The target is a YbaB/EbfC family DNA-binding protein from Mycobacteroides abscessus.

Target sequence: MTTPTTGQPAVSGPAARSAQEIFESLDDHGKNDFVDKELDDVYDGLDRLIKKLGALKVKVESEDGRMAVTVAYNGRTVELYMDDGLTTQRDHLSLEREANELAALAWKEIQRMRQEIENKAIEFMPPG

Starting minibinder sequence: SEFEEEFKEFVKRLEKVVEGELPKEQMALLRQIIAKKEIKEKVLESMYKKASGKEKKRLALNISYVRKEIALAKALLNILENQ

This is the structural model for those sequences.
């Protein structure tokens, strides 16, 4: 929990020294270890973000359930489902149009979910 | 060397930053990495000035790789900022 602004910069509460105060109190070896730990924390945050993004997939179905499109976090269609016989019952332009409409809906939901993940990731990243 | 392996891991991490496709987050992450690596460079330079023998050579190599990492991260940040 970050300390609310109270005017001029000040160290966080009496029990918690600022990262800068801790760093300045260390000898060179301690400073090196401190920075390596901070870098590890940044890398861990990155790994968690990439894992959450990589798992992000949205499946959108047509109203009749005969077609479904699954879109990954990067906008790529990773799965297209069509019920048996659909390709023989409908012309290819009609099928393509509906698949594109489902993909667009899935992409919109992906964008919403990415924004939520991004907001949480900012919360966990150390300030630069 | 151990520093070469660390450099290879750093490159893989930068690749993950680009894979994220979140430009604001990518730039913020790169700025954090650069700032912390620059602090590490300064600390290593202080240690280098005090060191002798094999440790001084080891620190020189470490510093050279940290500088490469900083340069690479800065180049990537510049590319993203000019998108």
């Amino acid at each position: 929990m970050t300390t609310p602004t109270t005017g001029q910069p000040a160290v966080s509460g009496p029990a918690a020294r600022s990262a800068q105060e801790i760093f300045e109190s260390l000898d060179d070896h301690g400073k090196n270890d401190f920075v390596d730990k901070e870098l590890d924390d940044v890398y861990d945050g990155l790994d968690r973000l990439i894992k959450k993004l990589g798992a992000l997939k949205v499946k959108v179905e047509s109203e009749d359930g005969r077609m479904a499109v699954t879109v990954a976090y990067n906008g790529r269609t990773v799965e297209l489902y069509m019920d048996d016989g659909l390709t023989t019952q409908r012309d290819h332009l009609s099928l393509e149009r509906e698949a594109n409409e489902l993909a667009a809906l899935a992409w919109k939901e992906i964008q919403r979910m990415r924004q939520e993940i991004e907001n949480k990731a900012i919360e966990f990243m150390p300030p630069g | 060397s151990e520093f070469e392996e660390e450099f290879k891991e750093f490159v893989k991490r930068l690749e993950k930053v680009v894979e994220g496709e979140l430009p604001k987050e990518q730039m913020a992450l790169l700025r954090q990495i650069i700032a912390k690596k620059e602090i590490k460079e300064k600390v290593l330079e202080s240690m280098y000035k005090k060191a002798s023998g094999k440790e001084k050579k080891r620190l020189a190599l470490n510093i050279s790789y940290v500088r490469k990492e900083i340069a690479l991260a800065k180049a990537l940040l510049n590319i993203l900022e000019n998108q």

All structures and binding changes described here were computed, not measured.

In this binder, G20Y was predicted to boost binding. G20, at the end of helix 1, had offered only a backbone hydrogen bond to target R114. The tyrosine gave up that bond but laid its ring against target I50 and Y73. Glycine has no side chain to bury, so covering this hydrophobic surface probably outweighed the loss. The variant became the template, the best design so far, on which further substitutions were made.

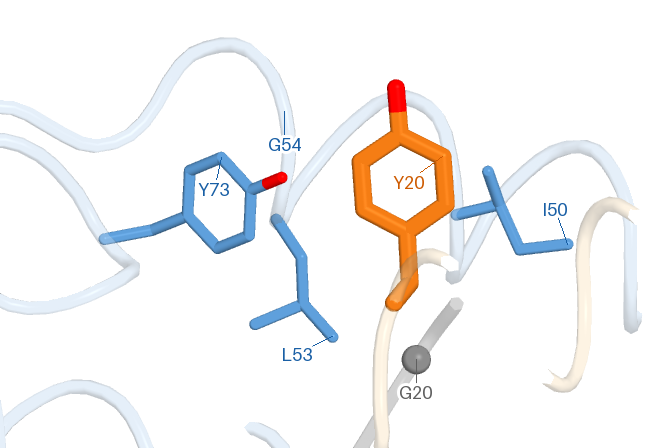
G20Y, with the old residue in gray, the new side chain in orange, and target I50, L53, G54 and Y73 in blue. The close-ups each come from a single predicted structure, whose polar contacts are dashed; some don't hold up in repeat predictions, and the text doesn't count them.

Under the K50N variant, the modelled interaction with the target was essentially unaffected. K50, in helix 2, had formed a salt bridge with target D28, which the shorter, neutral asparagine hardly reached. Exposed salt bridges compete with water, and this one seemed to be worth little. The template kept K50.

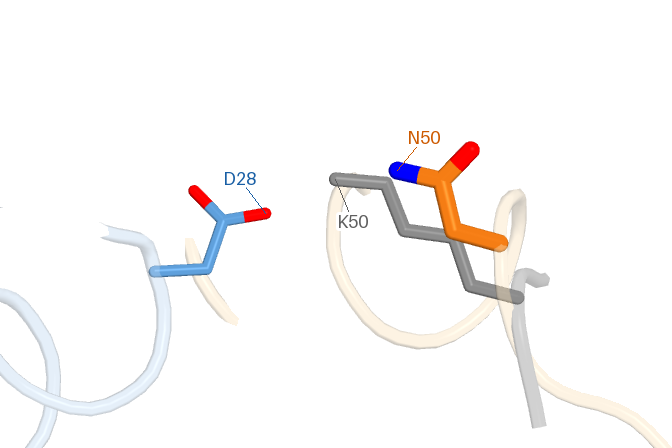
K50N beside target D28.

The thing to know about K36R is that it left predicted binding about where it was. Like the lysine, arginine at this helix 2 position lay along target E38, L39 and V42 and made a salt bridge with E38. Both side chains carry a positive charge on a long aliphatic stem, which probably made them interchangeable. K36 stayed.

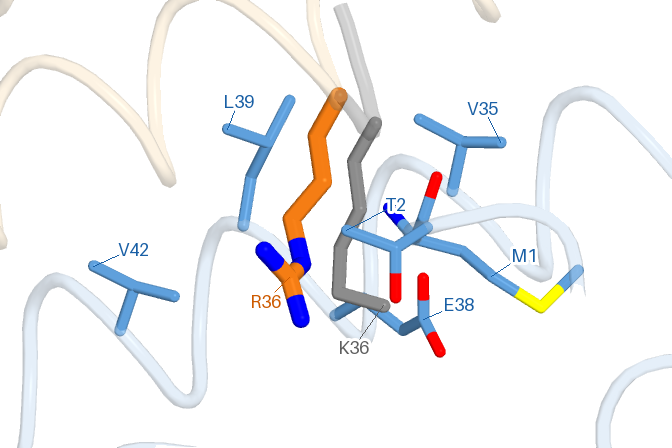
K36R with target V35, E38, L39 and V42.

Think of K36I as a neutral substitution for computed binding. Isoleucine still touched target E38 and L39 but lost V42 and the salt bridge. Elsewhere, binder K40 gained contact with target V35, while binder A28 left target M125. Taken with K36R, this suggested that position 36 did not need a charge, at least when nonpolar contact remained. The template was unchanged.

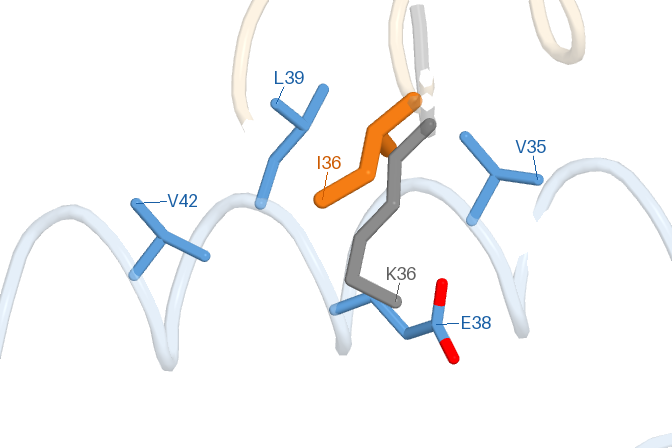
K36I with target V35, E38, L39 and V42.

In this binder, K12S did not appreciably alter predicted binding. Neither lysine nor serine at this helix 1 position made a lasting contact with the target, so the interface apparently had nothing to gain or lose. K12 was retained.

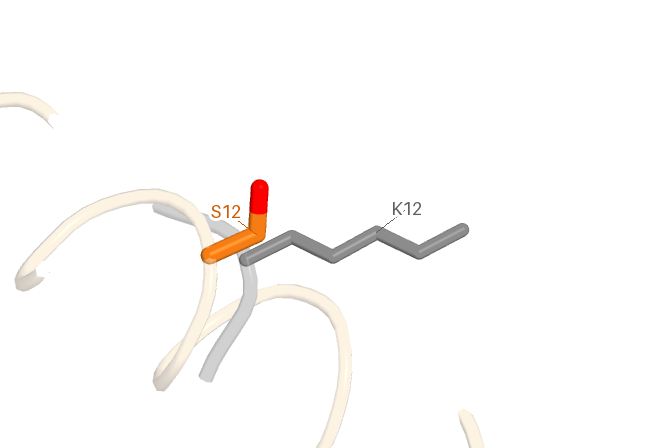
K12S, with no target residue near enough to be drawn.

With L44R, interaction with the target was predicted to be disfavoured. L44, in helix 2, had only grazed target N32. Arginine formed a hydrogen bond to N32, but binder K40 lost its own bond to that residue, and binder A28 lost contact with target M125. The arginine may have competed with K40, a like charge one helical turn away. A new hydrogen bond need not be a net gain when it replaces an existing one. The substitution was dropped.

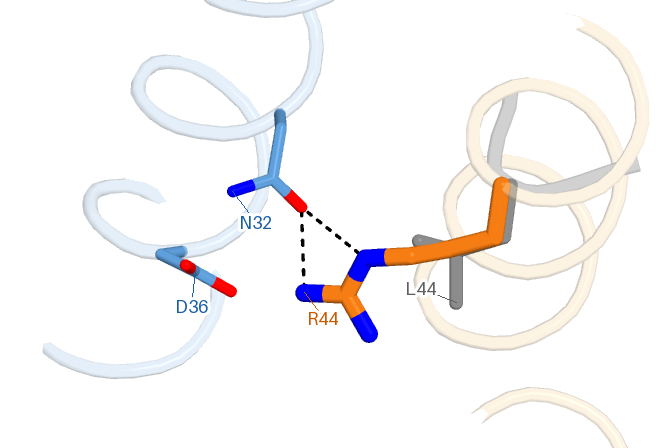
L44R near target N32 and D36.

The thing to know about M47I is that it made little difference to the modelled interaction. Methionine and isoleucine both rested against target D28 and H29 from helix 2. This contact seemed to accept either a flexible or a branched nonpolar side chain, and the template kept M47.

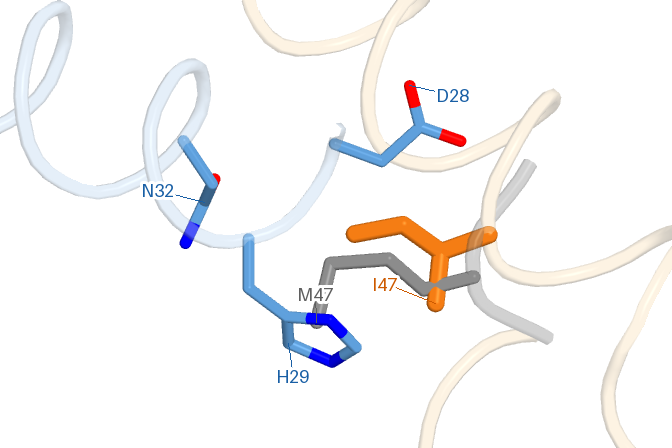
M47I with target D28, H29 and N32.

V43I is best thought of as neutral for predicted binding. V43, also in helix 2, sat against target D28, K31 and N32. Isoleucine, one carbon larger, preserved these contacts and reached target F23 as well. There appeared to be room for the extra bulk but no clear reward for it, so V43 remained.

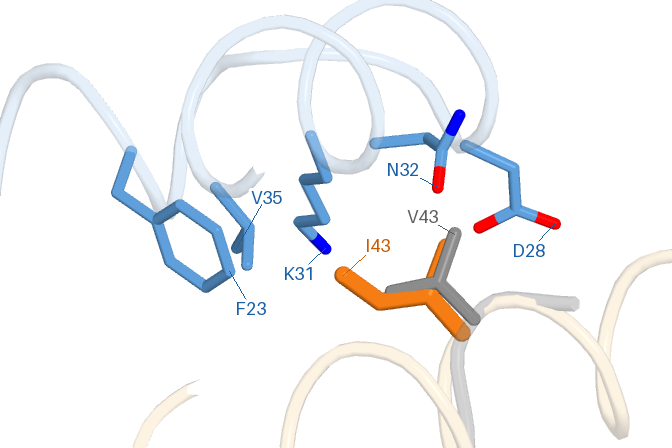
V43I among target F23, D28, K31, N32 and V35.

In this binder, R13E reduced computed binding. R13, in helix 1, had leaned on target Y43 and formed a salt bridge with target D47. Glutamate kept the Y43 contact but put a negative charge beside D47. Binder K16 took over the salt bridge and gained contact with target L46, while binder V17 lost its contact with L46. Repulsion between the acidic groups probably cost more than this rearrangement recovered. The template kept R13.

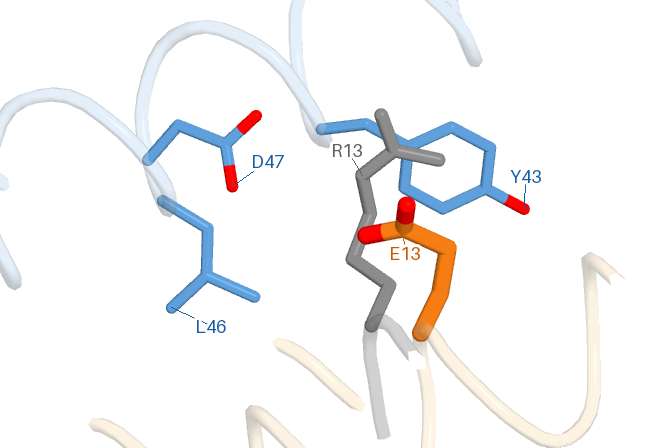
R13E beside target Y43, L46 and D47.

Under the E21L variant, the predicted interaction was favoured. E21, in the loop between helices 1 and 2, had merely brushed target R114, whereas leucine settled against target L46 and L49. Its neighbours gained too: binder E19 hydrogen-bonded to target Y73, the backbone of binder Y20 bonded to target R114, and binder E25 formed a salt bridge with R114. Binder A28 lost contact with target M125. Leucine can be buried without the cost of stripping water from a charge, and it probably anchored the loop on this hydrophobic patch. E21L joined G20Y in the template.

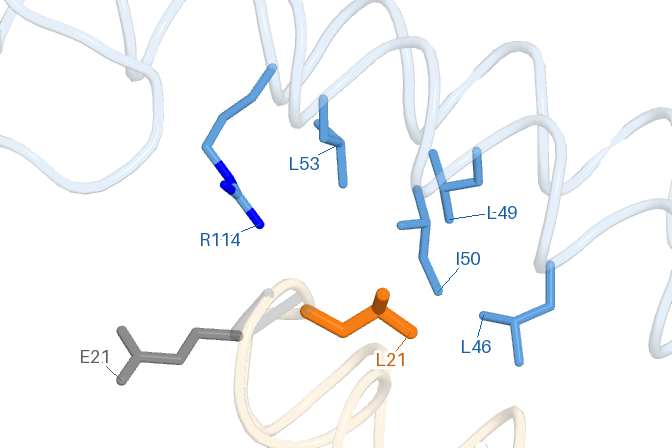
E21L with target L46, L49, I50, L53 and R114.

The thing to know about E25T is that it strengthened the modelled interaction. E25, early in helix 2, had paired with target R114 but also pressed against the like-charged target E118. Threonine gave up the salt bridge, hydrogen-bonded to E118, and fitted against E118 and target I122. Binder L22 also gained contact with target Q115 and E118, including a backbone hydrogen bond to the latter. Replacing a repelling charge with a small hydrogen-bond donor probably let this segment sit more comfortably against the target helix. E25T was carried forward.

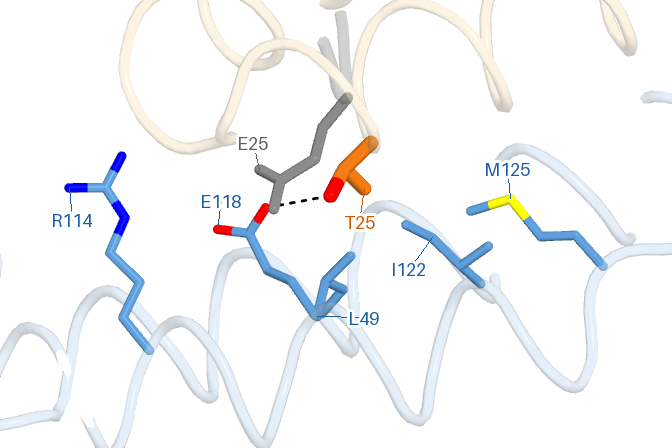
E25T with target L49, R114, E118, I122 and M125.

Think of L21R as a large downgrade to predicted binding. The leucine had rested on target L49, but arginine lost that contact and only skimmed target R114 and E118. Binder L22 shifted onto target L49 and L53, giving up its Q115 contact and its backbone bond to E118, and binder A35 lost touch with target G128. Glutamate and arginine had now both fared worse than leucine at position 21, suggesting that the site called for a hydrophobic side chain rather than a charge of either sign. L21 stayed.

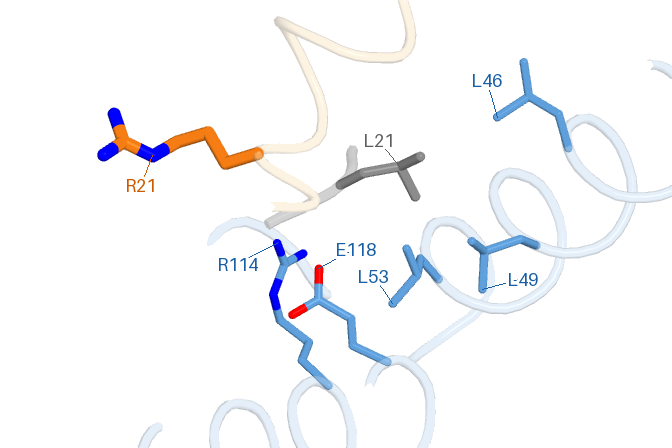
L21R with target L46, L49, L53, R114 and E118.

In this binder, L29F left computed binding much the same. L29, in helix 2, touched target L46 and M125, and the larger ring added target V42 and L49. Binder A28 regained target M125, but binder K16 and A35 lost their contacts with target I50 and G128, respectively. The gains and losses may have cancelled, and the template kept L29.

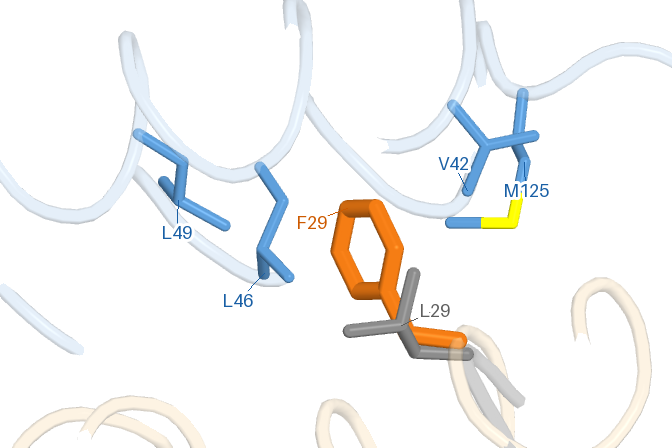
L29F among target V42, L46, L49 and M125.

With S46K, the expected interaction with the target was largely unaffected. S46, in helix 2, had hydrogen-bonded to target D28. Lysine offered a complementary charge but made only glancing contact, with no salt bridge. The serine's bond seemed dispensable, though nothing was gained by replacing it, and S46 remained.

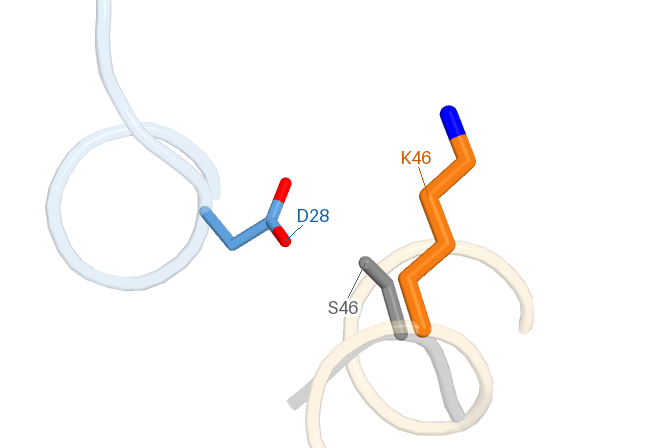
S46K beside target D28.

The thing to know about S46T is that it left the predicted interaction essentially alone. Although threonine also carries a hydroxyl, it scarcely met target D28, and binder V43 lost its contact with that residue too. Together with K50N and S46K, this suggested that the individual polar bonds to D28 contributed little. The substitution was not kept.

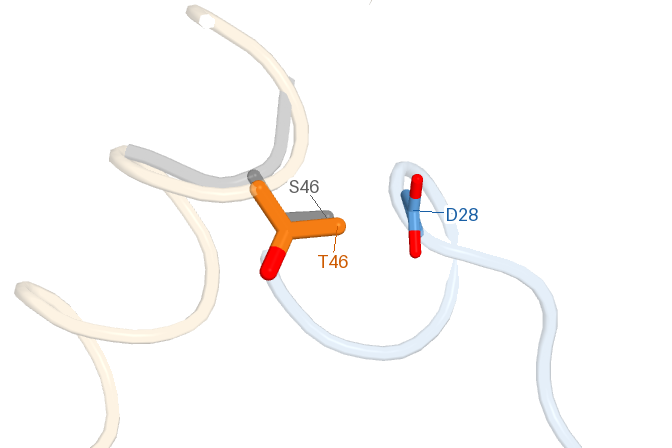
S46T beside target D28.

Think of F10L as a neutral change for modelled binding. Phenylalanine and leucine both lay against target Y43 from helix 1, so the contact appeared not to depend on an aromatic ring. The template retained F10.

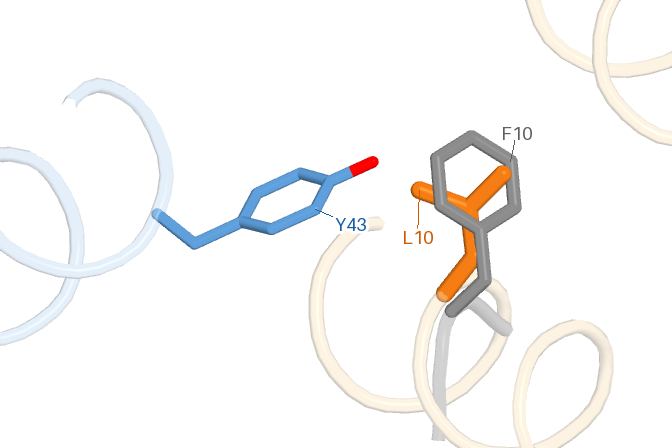
F10L next to target Y43.

In this binder, Y20H did not noticeably alter predicted binding. Histidine kept the contact with target I50 and the backbone bond to target R114 but no longer lay against target Y73. Binder R13 also lost its salt bridge with target D47, and binder K37 its hydrogen bond to target Y43. A ring covering I50 may therefore have been what mattered most at position 20. The result also hinted that R13E had suffered more from repulsion than from losing the arginine's salt bridge. Y20 stayed.

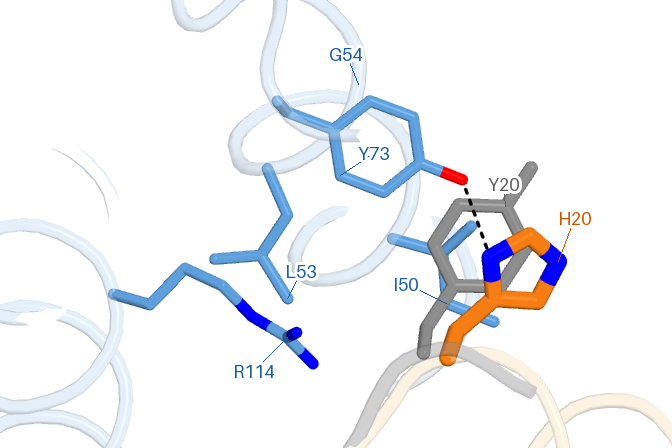
Y20H with target I50, L53, G54, Y73 and R114.

Under the L44M variant, the computed interaction was about the same. Methionine, like leucine, made only marginal contact with target N32. This fitted the idea that the trouble with L44R came from introducing arginine rather than from removing leucine. The template was left as it was.

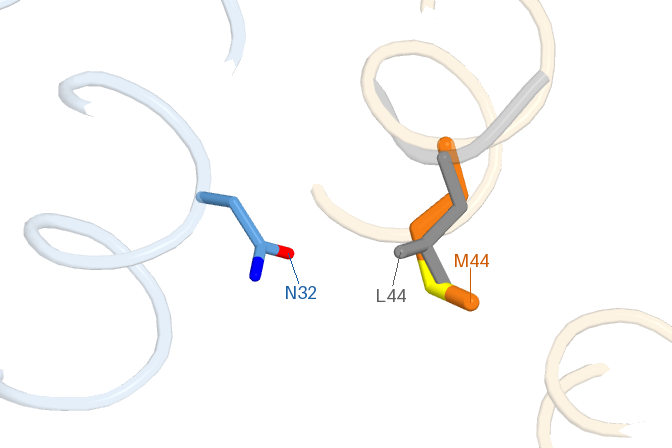
L44M near target N32.

The best design overall carried G20Y, E21L and E25T. It was predicted to bind far better than the starting minibinder, and its interface was modelled with confidence.

Final sequence: SEFEEEFKEFVKRLEKVVEYLLPKTQMALLRQIIAKKEIKEKVLESMYKKASGKEKKRLALNISYVRKEIALAKALLNILENQ

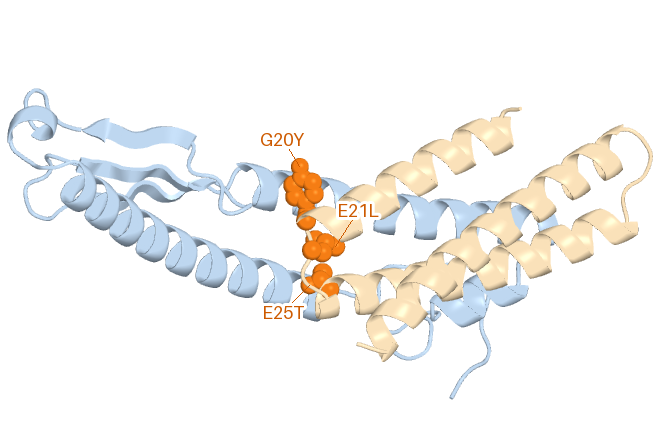
The whole final complex, with the target in pale blue, the binder in pale orange, and the substituted side chains Y20, L21 and T25 as orange spheres.

Against this target, the predictions favour a binder that fits closely from the end of helix 1 to the start of helix 2. That means a ring such as tyrosine or histidine at position 20 over target I50, a hydrophobic side chain such as leucine at 21 against target L49, and a small, uncharged hydrogen-bonding residue such as threonine at 25 beside target E118 and I122.

The rest of the modelled interface runs along both helices. Binder F10, R13 and I33 surround target Y43, binder V17 and L29 cover target L46, and binder K40 bonds to target N32 and D36, although positions 17, 33 and 40 were never varied. Binder positions 10, 29, 43 and 47 each accepted another nonpolar residue, and the polar bonds at 36, 46 and 50 could each be given up. The predictions argue against glycine at 20, a charge at 21, acidic residues at 13 or 25 facing target D47 or E118, and an arginine at 44 that may compete with binder K40.